# Side-chain requirements of a nanobody interface with an Acidianus dehydrogenase

The target is a dehydrogenase from Acidianus, or possibly one domain of it, with the sequence: MISVETELRYYIYDFFGDLFIYNYDENDYNLLLDKMEKLSQVKEFRELVNINDIQEIFKKIERKDYLIEFSTLFLSGNSNLIPIESKRLYSLQGEKVAIFKKNDIIRFYRSRKLALAMSFFQPEADHIASIMAFMSYLVSEENKKRRSGLDPFSIITDERNFFTSHVYNWIPEWAKEVIADKRSFIYKLVCQRLLNFLQVEKDYLGV

The starting binder is a nanobody (VHH) of 112 residues: EVQLVESGGGLVQAGGSLRLSCVASGIVVKDHLLAWYRQPPGNERDWVATIHKPLVSYADSVKGRFTVSRDNAKNTLYLQMNSLEPEDTATYYCWDFFTEIWGQGTLVTVSS

Here is the predicted structure of the unmutated complex.
Amino acid sequence: MISVETELRYYIYDFFGDLFIYNYDENDYNLLLDKMEKLSQVKEFRELVNINDIQEIFKKIERKDYLIEFSTLFLSGNSNLIPIESKRLYSLQGEKVAIFKKNDIIRFYRSRKLALAMSFFQPEADHIASIMAFMSYLVSEENKKRRSGLDPFSIITDERNFFTSHVYNWIPEWAKEVIADKRSFIYKLVCQRLLNFLQVEKDYLGV
Amino acid sequence: EVQLVESGGGLVQAGGSLRLSCVASGIVVKDHLLAWYRQPPGNERDWVATIHKPLVSYADSVKGRFTVSRDNAKNTLYLQMNSLEPEDTATYYCWDFFTEIWGQGTLVTVSS
């Protein structure tokens, strides 16, 4: 098991979440680059995520290269790689399973008194970025309990259950498909690092 | 250095509206788990709202009346408060989860 500061797990989920948001606006794109630079200075982040390799690709490309690859892989209406759990499950397992899993993810959010913000440009509830945000939220709540001397058991139980039900159930296979796609250059490396992290996290959570 | 600076408080009639701002420096608002708290006179701080990425949460007492949002370009967190009641009278604080930094607070007084 990799030695993990619980704050470290928050930043890893948060970072991967940001990588799968379409940072179209130049300001948001530059904020992503600045975040990579900041995280690249953290030894444990470098060792676990190997962010330097990702950062080196972003240093060599232009913003338009990022926008083209992202939209081709993840936004095209004909793409089979759109990172939304229910869309993927619909095509693989049918409508009934897709609806059940979407309702289940909303149930998880509501159990922690969370909902999607009222915004036109937010990701869907079961988009990988929303899923990563919920995991980082649970990690932050675990950290809060520990700092307060309170028992984090119920939060850790939610981490395990949500990870098993909504992260590890589909994201590893989806990531392998991104890696195998010939159009994938930036996101080939990103998904290789994501797979590595998800295996470490699976072992850490004991699931 | 991390700083959170609240503004926009003041005196308002019951039923009125205010928008509070929390300008951040030293952190990037879109990357942080942020919250609004309030401290009514003579009372402890109460949680009001949380924002984390696309996810938001509200205390039952403000749900439907208050809206948390952010402007990433201005690195600012907002609290839109509508249908204010005298019970909303408090000093409002923004708070960053990871740094555990509080702002100085901004006073909201709701007259009946």

The site consists mainly of helices, together with a loop that includes target residues K113 to A117. The binder's CDR2 lies along this loop, forms backbone hydrogen bonds with it, and rests side chains against the helix bearing target A133 and F134. CDR1 faces a charged patch around target D18, D28 and K35, while CDR3 meets target Y10 and the stretch from S140 to R147. Numbering is sequential along each chain and follows no antibody scheme.

All structures here are computer models, and effects on binding are predicted from them rather than measured. Each step alters the best design so far, called the parent, and is compared with it.

## CDR1 and the CDR2 segment along the target loop

Step 1 changes G to K at position 26 of the binder, a CDR1 site with no consistent contact with the target. The predicted effect is neutral, and the parent is kept. The lysine finds no lasting partner either, probably because it lies too far from the target for its charge to matter.

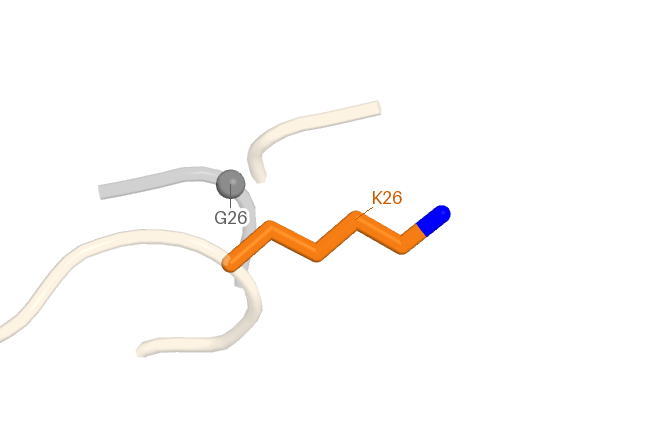
G to K at position 26, with the old residue in gray and the new in orange; target residues, blue in the close-ups, are too distant to appear here. Each close-up shows one of several predicted models, with close polar atoms joined by dashes; the text counts only contacts that most of the models share.

Step 2 changes S to N at position 57 in CDR2, where serine hydrogen-bonds to the backbone of target K113 and rests against L114. Predicted affinity decreases sharply, and serine stays. The variant cannot be placed reliably on the target, so its contacts are unknown. Asparagine can also form hydrogen bonds, but its longer side chain may not suit the spacing to the target backbone.

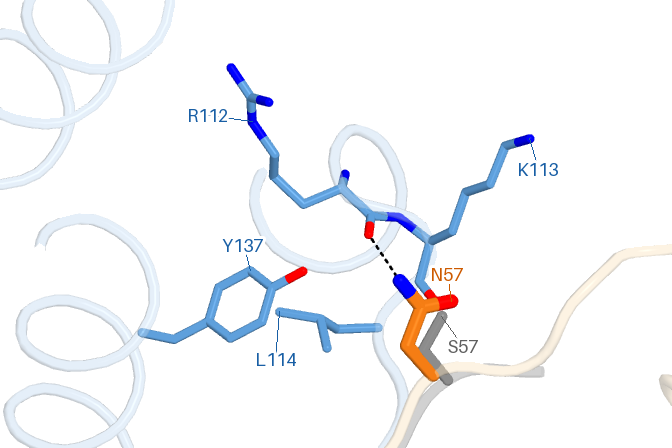
S to N at position 57, with target R112, K113, L114 and Y137.

Step 3 combines K to R at position 30 in CDR1 with P to L at position 54 in CDR2. The lysine forms a salt bridge with target D28 and touches L31. The proline lies against target L116, P123 and S130, with a backbone hydrogen bond to A117. Predicted affinity is essentially unchanged, so neither substitution is adopted.

Arginine retains the lysine's partners and adds a salt bridge to target D18 and hydrogen bonds to N23 and the D28 backbone. Leucine exchanges target L116 for I21 and A129. Other contacts shift as well, with binder V28 leaving target L31, for example, so gains and losses may offset each other.

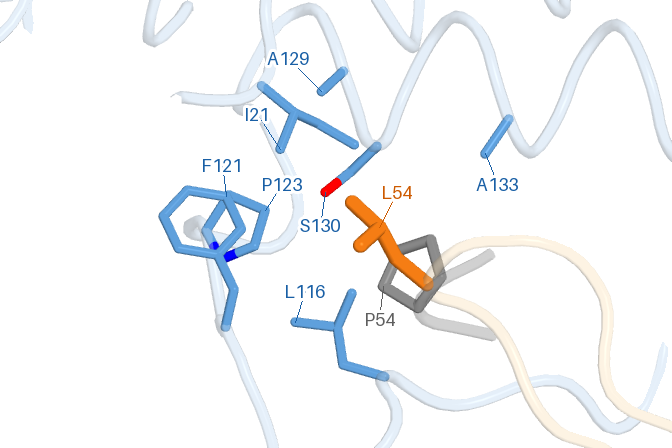
P to L at position 54, with target residues including I21, L116, P123, A129 and S130.

Step 4 alters neighbouring CDR2 residues, L to M at position 55 and V to W at position 56. The leucine sits among target Y109, L114, A133 and F134, while the valine touches target A117 and pairs its backbone with that of A115. The predicted effect is strongly negative, and the parent stands. No dependable model of the complex emerges, and this pair alone cannot show which substitution is responsible.

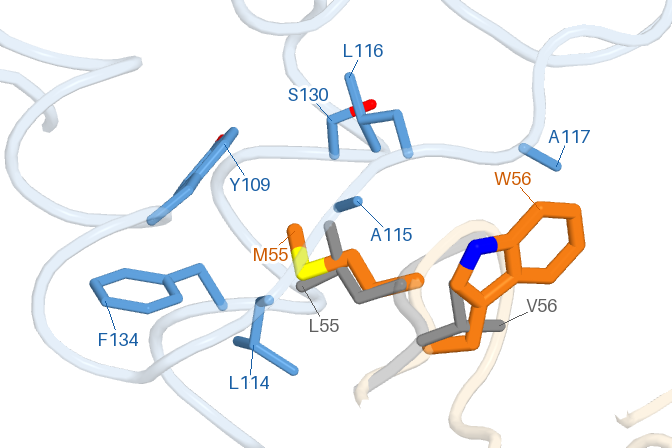
L to M at position 55 and V to W at position 56, with target Y109, L114 to A117, S130 and F134.

Step 5 makes only the change of V to W at position 56, beside target A115 and A117. Predicted affinity again decreases greatly, with no reliable binding arrangement, and valine is retained. Tryptophan is thus enough to cause such a loss, which leaves the effect of methionine at position 55 unknown. Valine favors an extended backbone, and the bulky indole may disturb the pairing with the target loop.

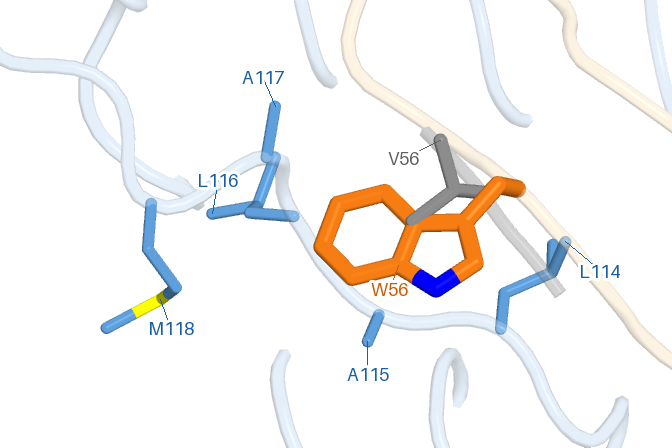
V to W at position 56, beside target residues L114 to M118.

Step 6 changes P to M at position 54, replacing the proline that contacts target L116, P123 and S130. The predicted effect is positive, and this variant becomes the parent. Methionine preserves the backbone bond to target A117 and lies against P123, A129, S130 and A133, although binder E100 loses its packing against target R147. A flexible, unbranched side chain plausibly fills this largely nonpolar recess better than proline. Leucine did not reach target A133 in step 3, but its accompanying substitution limits that comparison.

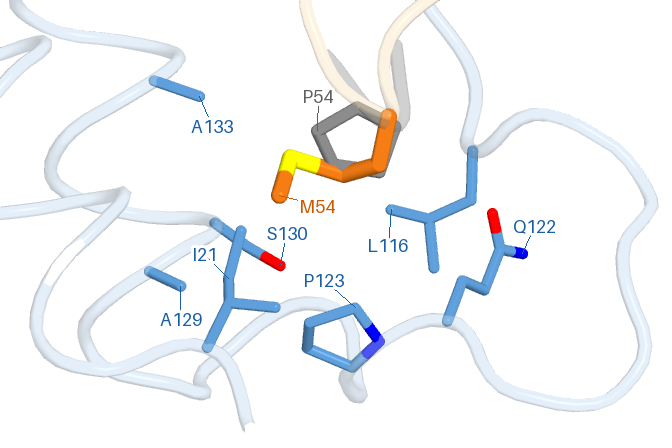
P to M at position 54, with target residues including L116, P123, A129, S130 and A133.

## Contacts with the helical face

Step 7 changes L to F at position 33, a CDR1 residue resting on target Y137. There is a large decrease in predicted affinity, and leucine remains. Phenylalanine still touches target Y137 and also reaches S140, while binder K53 gains a hydrogen bond to the backbone of target D14. These contacts do not explain the loss, though the rigid ring may be hard to accommodate.

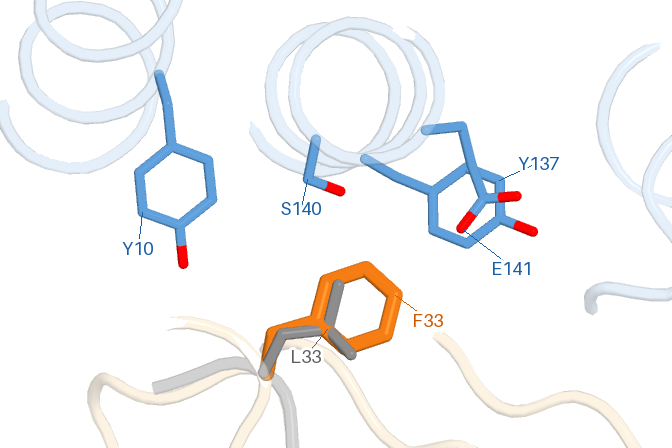
L to F at position 33, with target Y10, Y137, S140 and E141.

In step 8 the substitution is K to G at position 30, whose lysine hydrogen-bonds to target N23 in the current parent. Predicted affinity hardly moves, and the parent is unchanged. Glycine makes no persistent contact, which suggests that the lysine contributes little overall. Polar contacts at a protein surface often do, because water competes for the same groups.

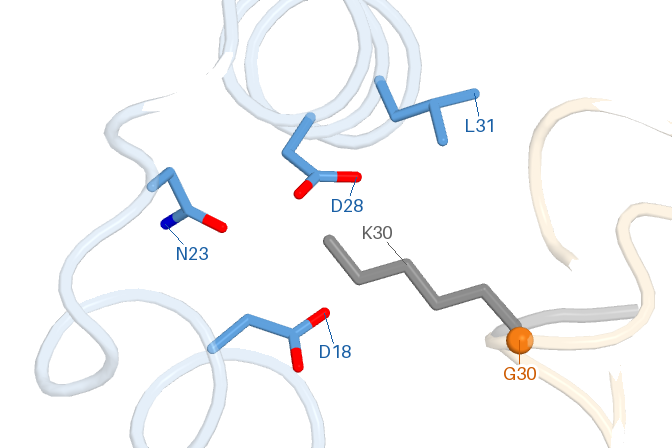
K to G at position 30, with target D18, N23, D28 and L31.

Step 9 changes H to V at position 52 in CDR2. The histidine lies against target Y10 and Y137 and hydrogen-bonds to S136 and the backbone of A133. The predicted effect is strongly negative, so histidine is kept. The variant's position on the target is uncertain. Valine has neither a flat ring nor polar side-chain atoms, so it probably cannot reproduce this combination of packing and hydrogen bonding.

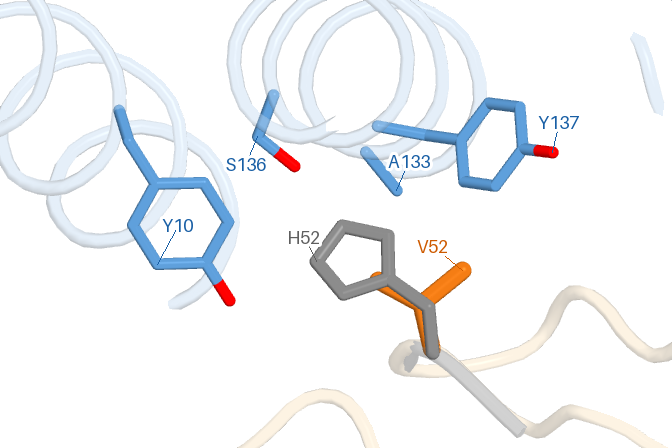
H to V at position 52, with target Y10, A133, S136 and Y137.

Step 10 turns to CDR3 with F to I at position 98, where phenylalanine contacts target Y10. Predicted affinity increases, and isoleucine is carried forward. It touches the same tyrosine. Elsewhere, binder K30 moves from target N23 to L31, and binder F97 stops packing against target R147. The smaller aliphatic group may fit more comfortably against the tyrosine, although the contacts offer no clear reason for the gain.

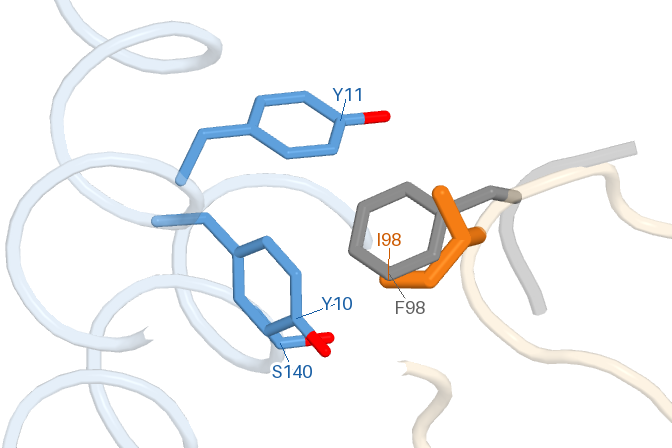
F to I at position 98, with target Y10, Y11 and S140.

Step 11 changes E to L at position 100 in CDR3, where glutamate forms a salt bridge with target R147. The predicted effect is negative, and glutamate stays. Leucine only grazes the arginine and cannot complement its charge, making the missing salt bridge the likely cause.

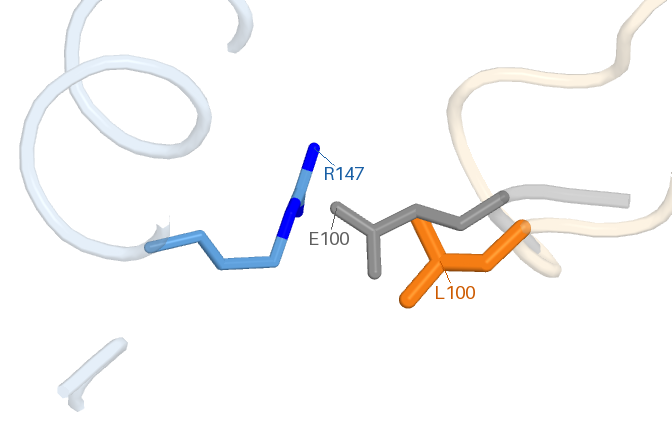
E to L at position 100, with target R147.

## The hydrophobic pocket and the surrounding contacts

Step 12 changes L to P at position 55, in the pocket formed by target Y109, L114, A133 and F134. Predicted affinity decreases steeply, and the substitution is discarded. The modelling yields no trustworthy placement. Proline has less reach than leucine and constrains the backbone, so it could both underfill the pocket and distort the neighbouring hydrogen bonds to the target loop.

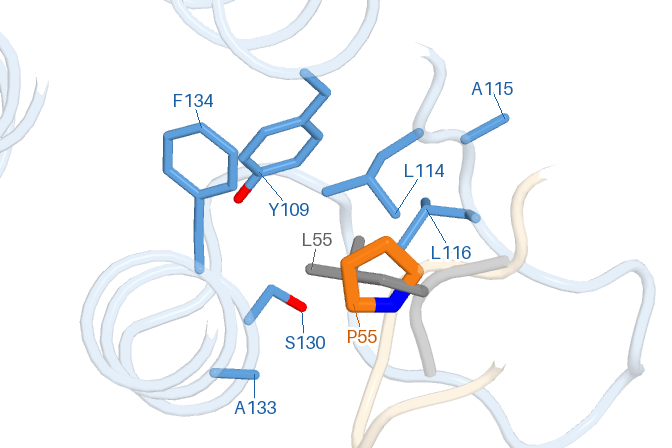
L to P at position 55, overlaid on the parent's pose, with target residues including Y109, L114, A133 and F134.

Step 13 pairs L to V at position 55, in the same pocket, with I to M at position 98, where isoleucine touches target Y10. Together they have a large negative predicted effect, and neither is retained. The bound arrangement is too uncertain to assign contacts. Valine may be too short for the pocket, but a contribution from the methionine cannot be excluded.

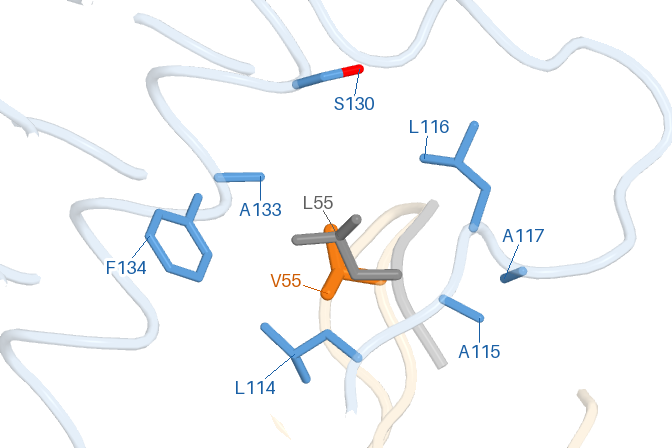
L to V at position 55, with target L114 to A117, S130, A133 and F134.

Step 14 combines K to R at position 30 with F to S at position 97 in CDR3. In this parent the lysine touches target L31, while the phenylalanine lies against target K144 and makes a backbone hydrogen bond to R147. Predicted affinity increases, and both substitutions enter the parent.

Arginine keeps the contact with target L31 and adds salt bridges to D18 and D28 and a hydrogen bond to N23. Serine preserves the bond to target R147 and gains one to S140, while binder W95 now rests against target K144. The broad guanidinium group seems suited to the acidic patch, and the small hydroxyl to the polar helix surface. Neither can be credited alone, particularly as arginine made similar contacts in step 3 without a net gain.

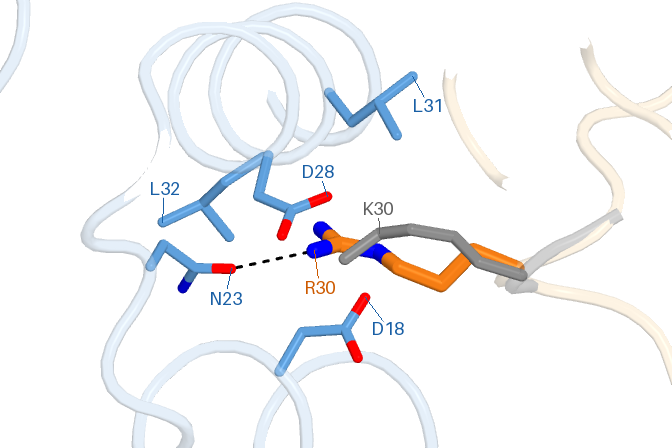
K to R at position 30, with target D18, N23, D28, L31 and L32.

Step 15 changes H to W at position 32, a CDR1 residue in marginal contact with target Y10. The predicted effect is negative, and histidine remains. Tryptophan merely brushes target Y10 and Y11, so it appears to add bulk without achieving close aromatic packing.

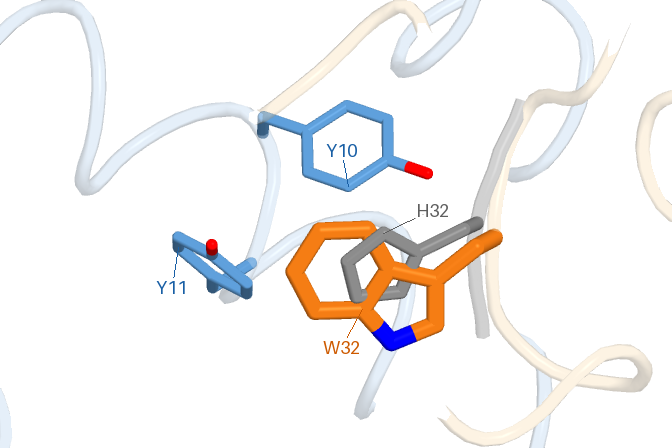
H to W at position 32, with target Y10 and Y11.

Step 16 changes S to Y at position 57, replacing the serine that bonds to the backbone of target K113 and touches L114. Predicted affinity decreases greatly, and the parent is kept. Tyrosine spreads across target R112, K113, L114, F134 and Y137, but the hydrogen bond disappears. Binder H52 also loses its packing with target Y137, while gaining contacts with D14 and S136. Together with step 2, this suggests that a small, well-placed hydroxyl matters more here than a broad contact surface.

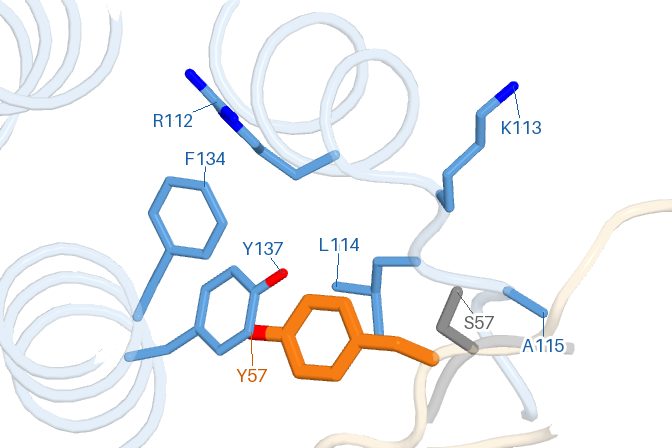
S to Y at position 57, with target R112 to A115, F134 and Y137.

Step 17 combines L to I at position 55 with Y to F at position 58, both in CDR2. The leucine contacts target Y109, L114, A133 and F134, whereas the tyrosine only skims target K113. The predicted effect is strongly negative, and both are set aside.

Isoleucine stays in the pocket but no longer reaches target Y109, and phenylalanine remains at the fringe of target K113. Despite some new contacts elsewhere, binder M54 loses a contact with target L116 that it makes in the current parent, and binder S97 loses its bond to target S140. Altered branching at position 55 is a plausible cause, although the effect of removing the hydroxyl at position 58 is not isolated.

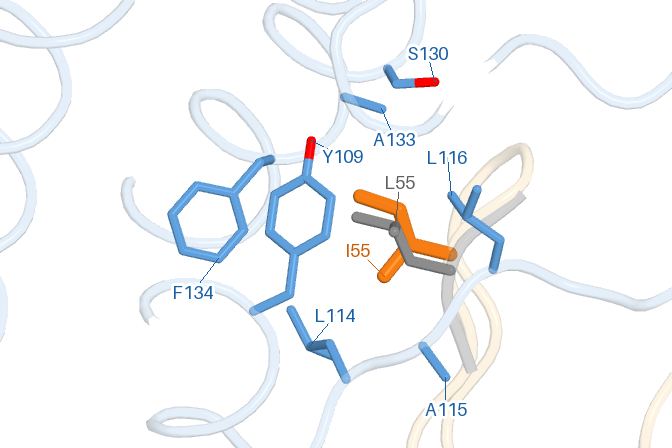
L to I at position 55, with target residues including Y109, L114, L116, A133 and F134.

## The interface as a whole

The best design is the one produced in step 14: EVQLVESGGGLVQAGGSLRLSCVASGIVVRDHLLAWYRQPPGNERDWVATIHKMLVSYADSVKGRFTVSRDNAKNTLYLQMNSLEPEDTATYYCWDSITEIWGQGTLVTVSS

It carries K to R at position 30, P to M at position 54, F to S at position 97 and F to I at position 98. Its predicted affinity is much higher than that of the starting nanobody, and its interface is modelled with confidence.

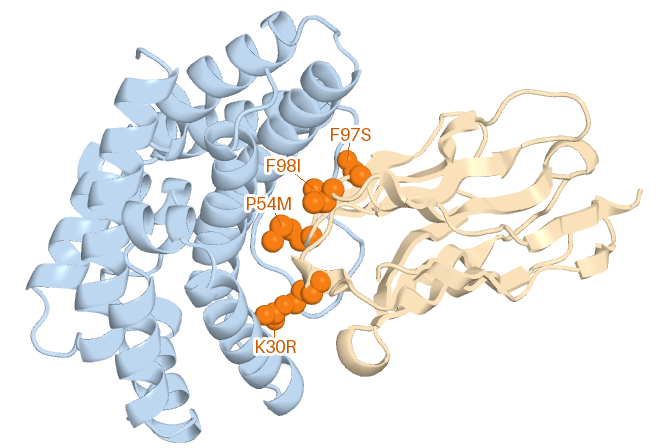
The final complex, with the target in pale blue, the binder in pale orange and the side chains that differ from the start as orange spheres.

The predictions favor a binder anchored by CDR2, with backbone hydrogen bonds to target A115 and A117. Within that segment they favor histidine's polar ring at position 52, a flexible hydrophobic methionine at 54, leucine in the pocket at 55, compact valine at 56 and serine's small hydroxyl at 57. The preference for leucine over similar hydrophobic residues is tentative, since those appear only in paired substitutions. Binder K53 forms salt bridges with target D14 and D18, but is never varied.

Around this core, the models prefer isoleucine at binder position 98 against target Y10 and an acidic residue at position 100 opposite target R147. They also favor, as a pair, arginine at position 30 facing the acidic patch and serine at 97 beside target S140. They argue against proline at binder position 55, against giving up the polar interactions at 52, 57 and 100, and against larger aromatic residues at 32, 33, 56 and 57, even where those touch more of the target.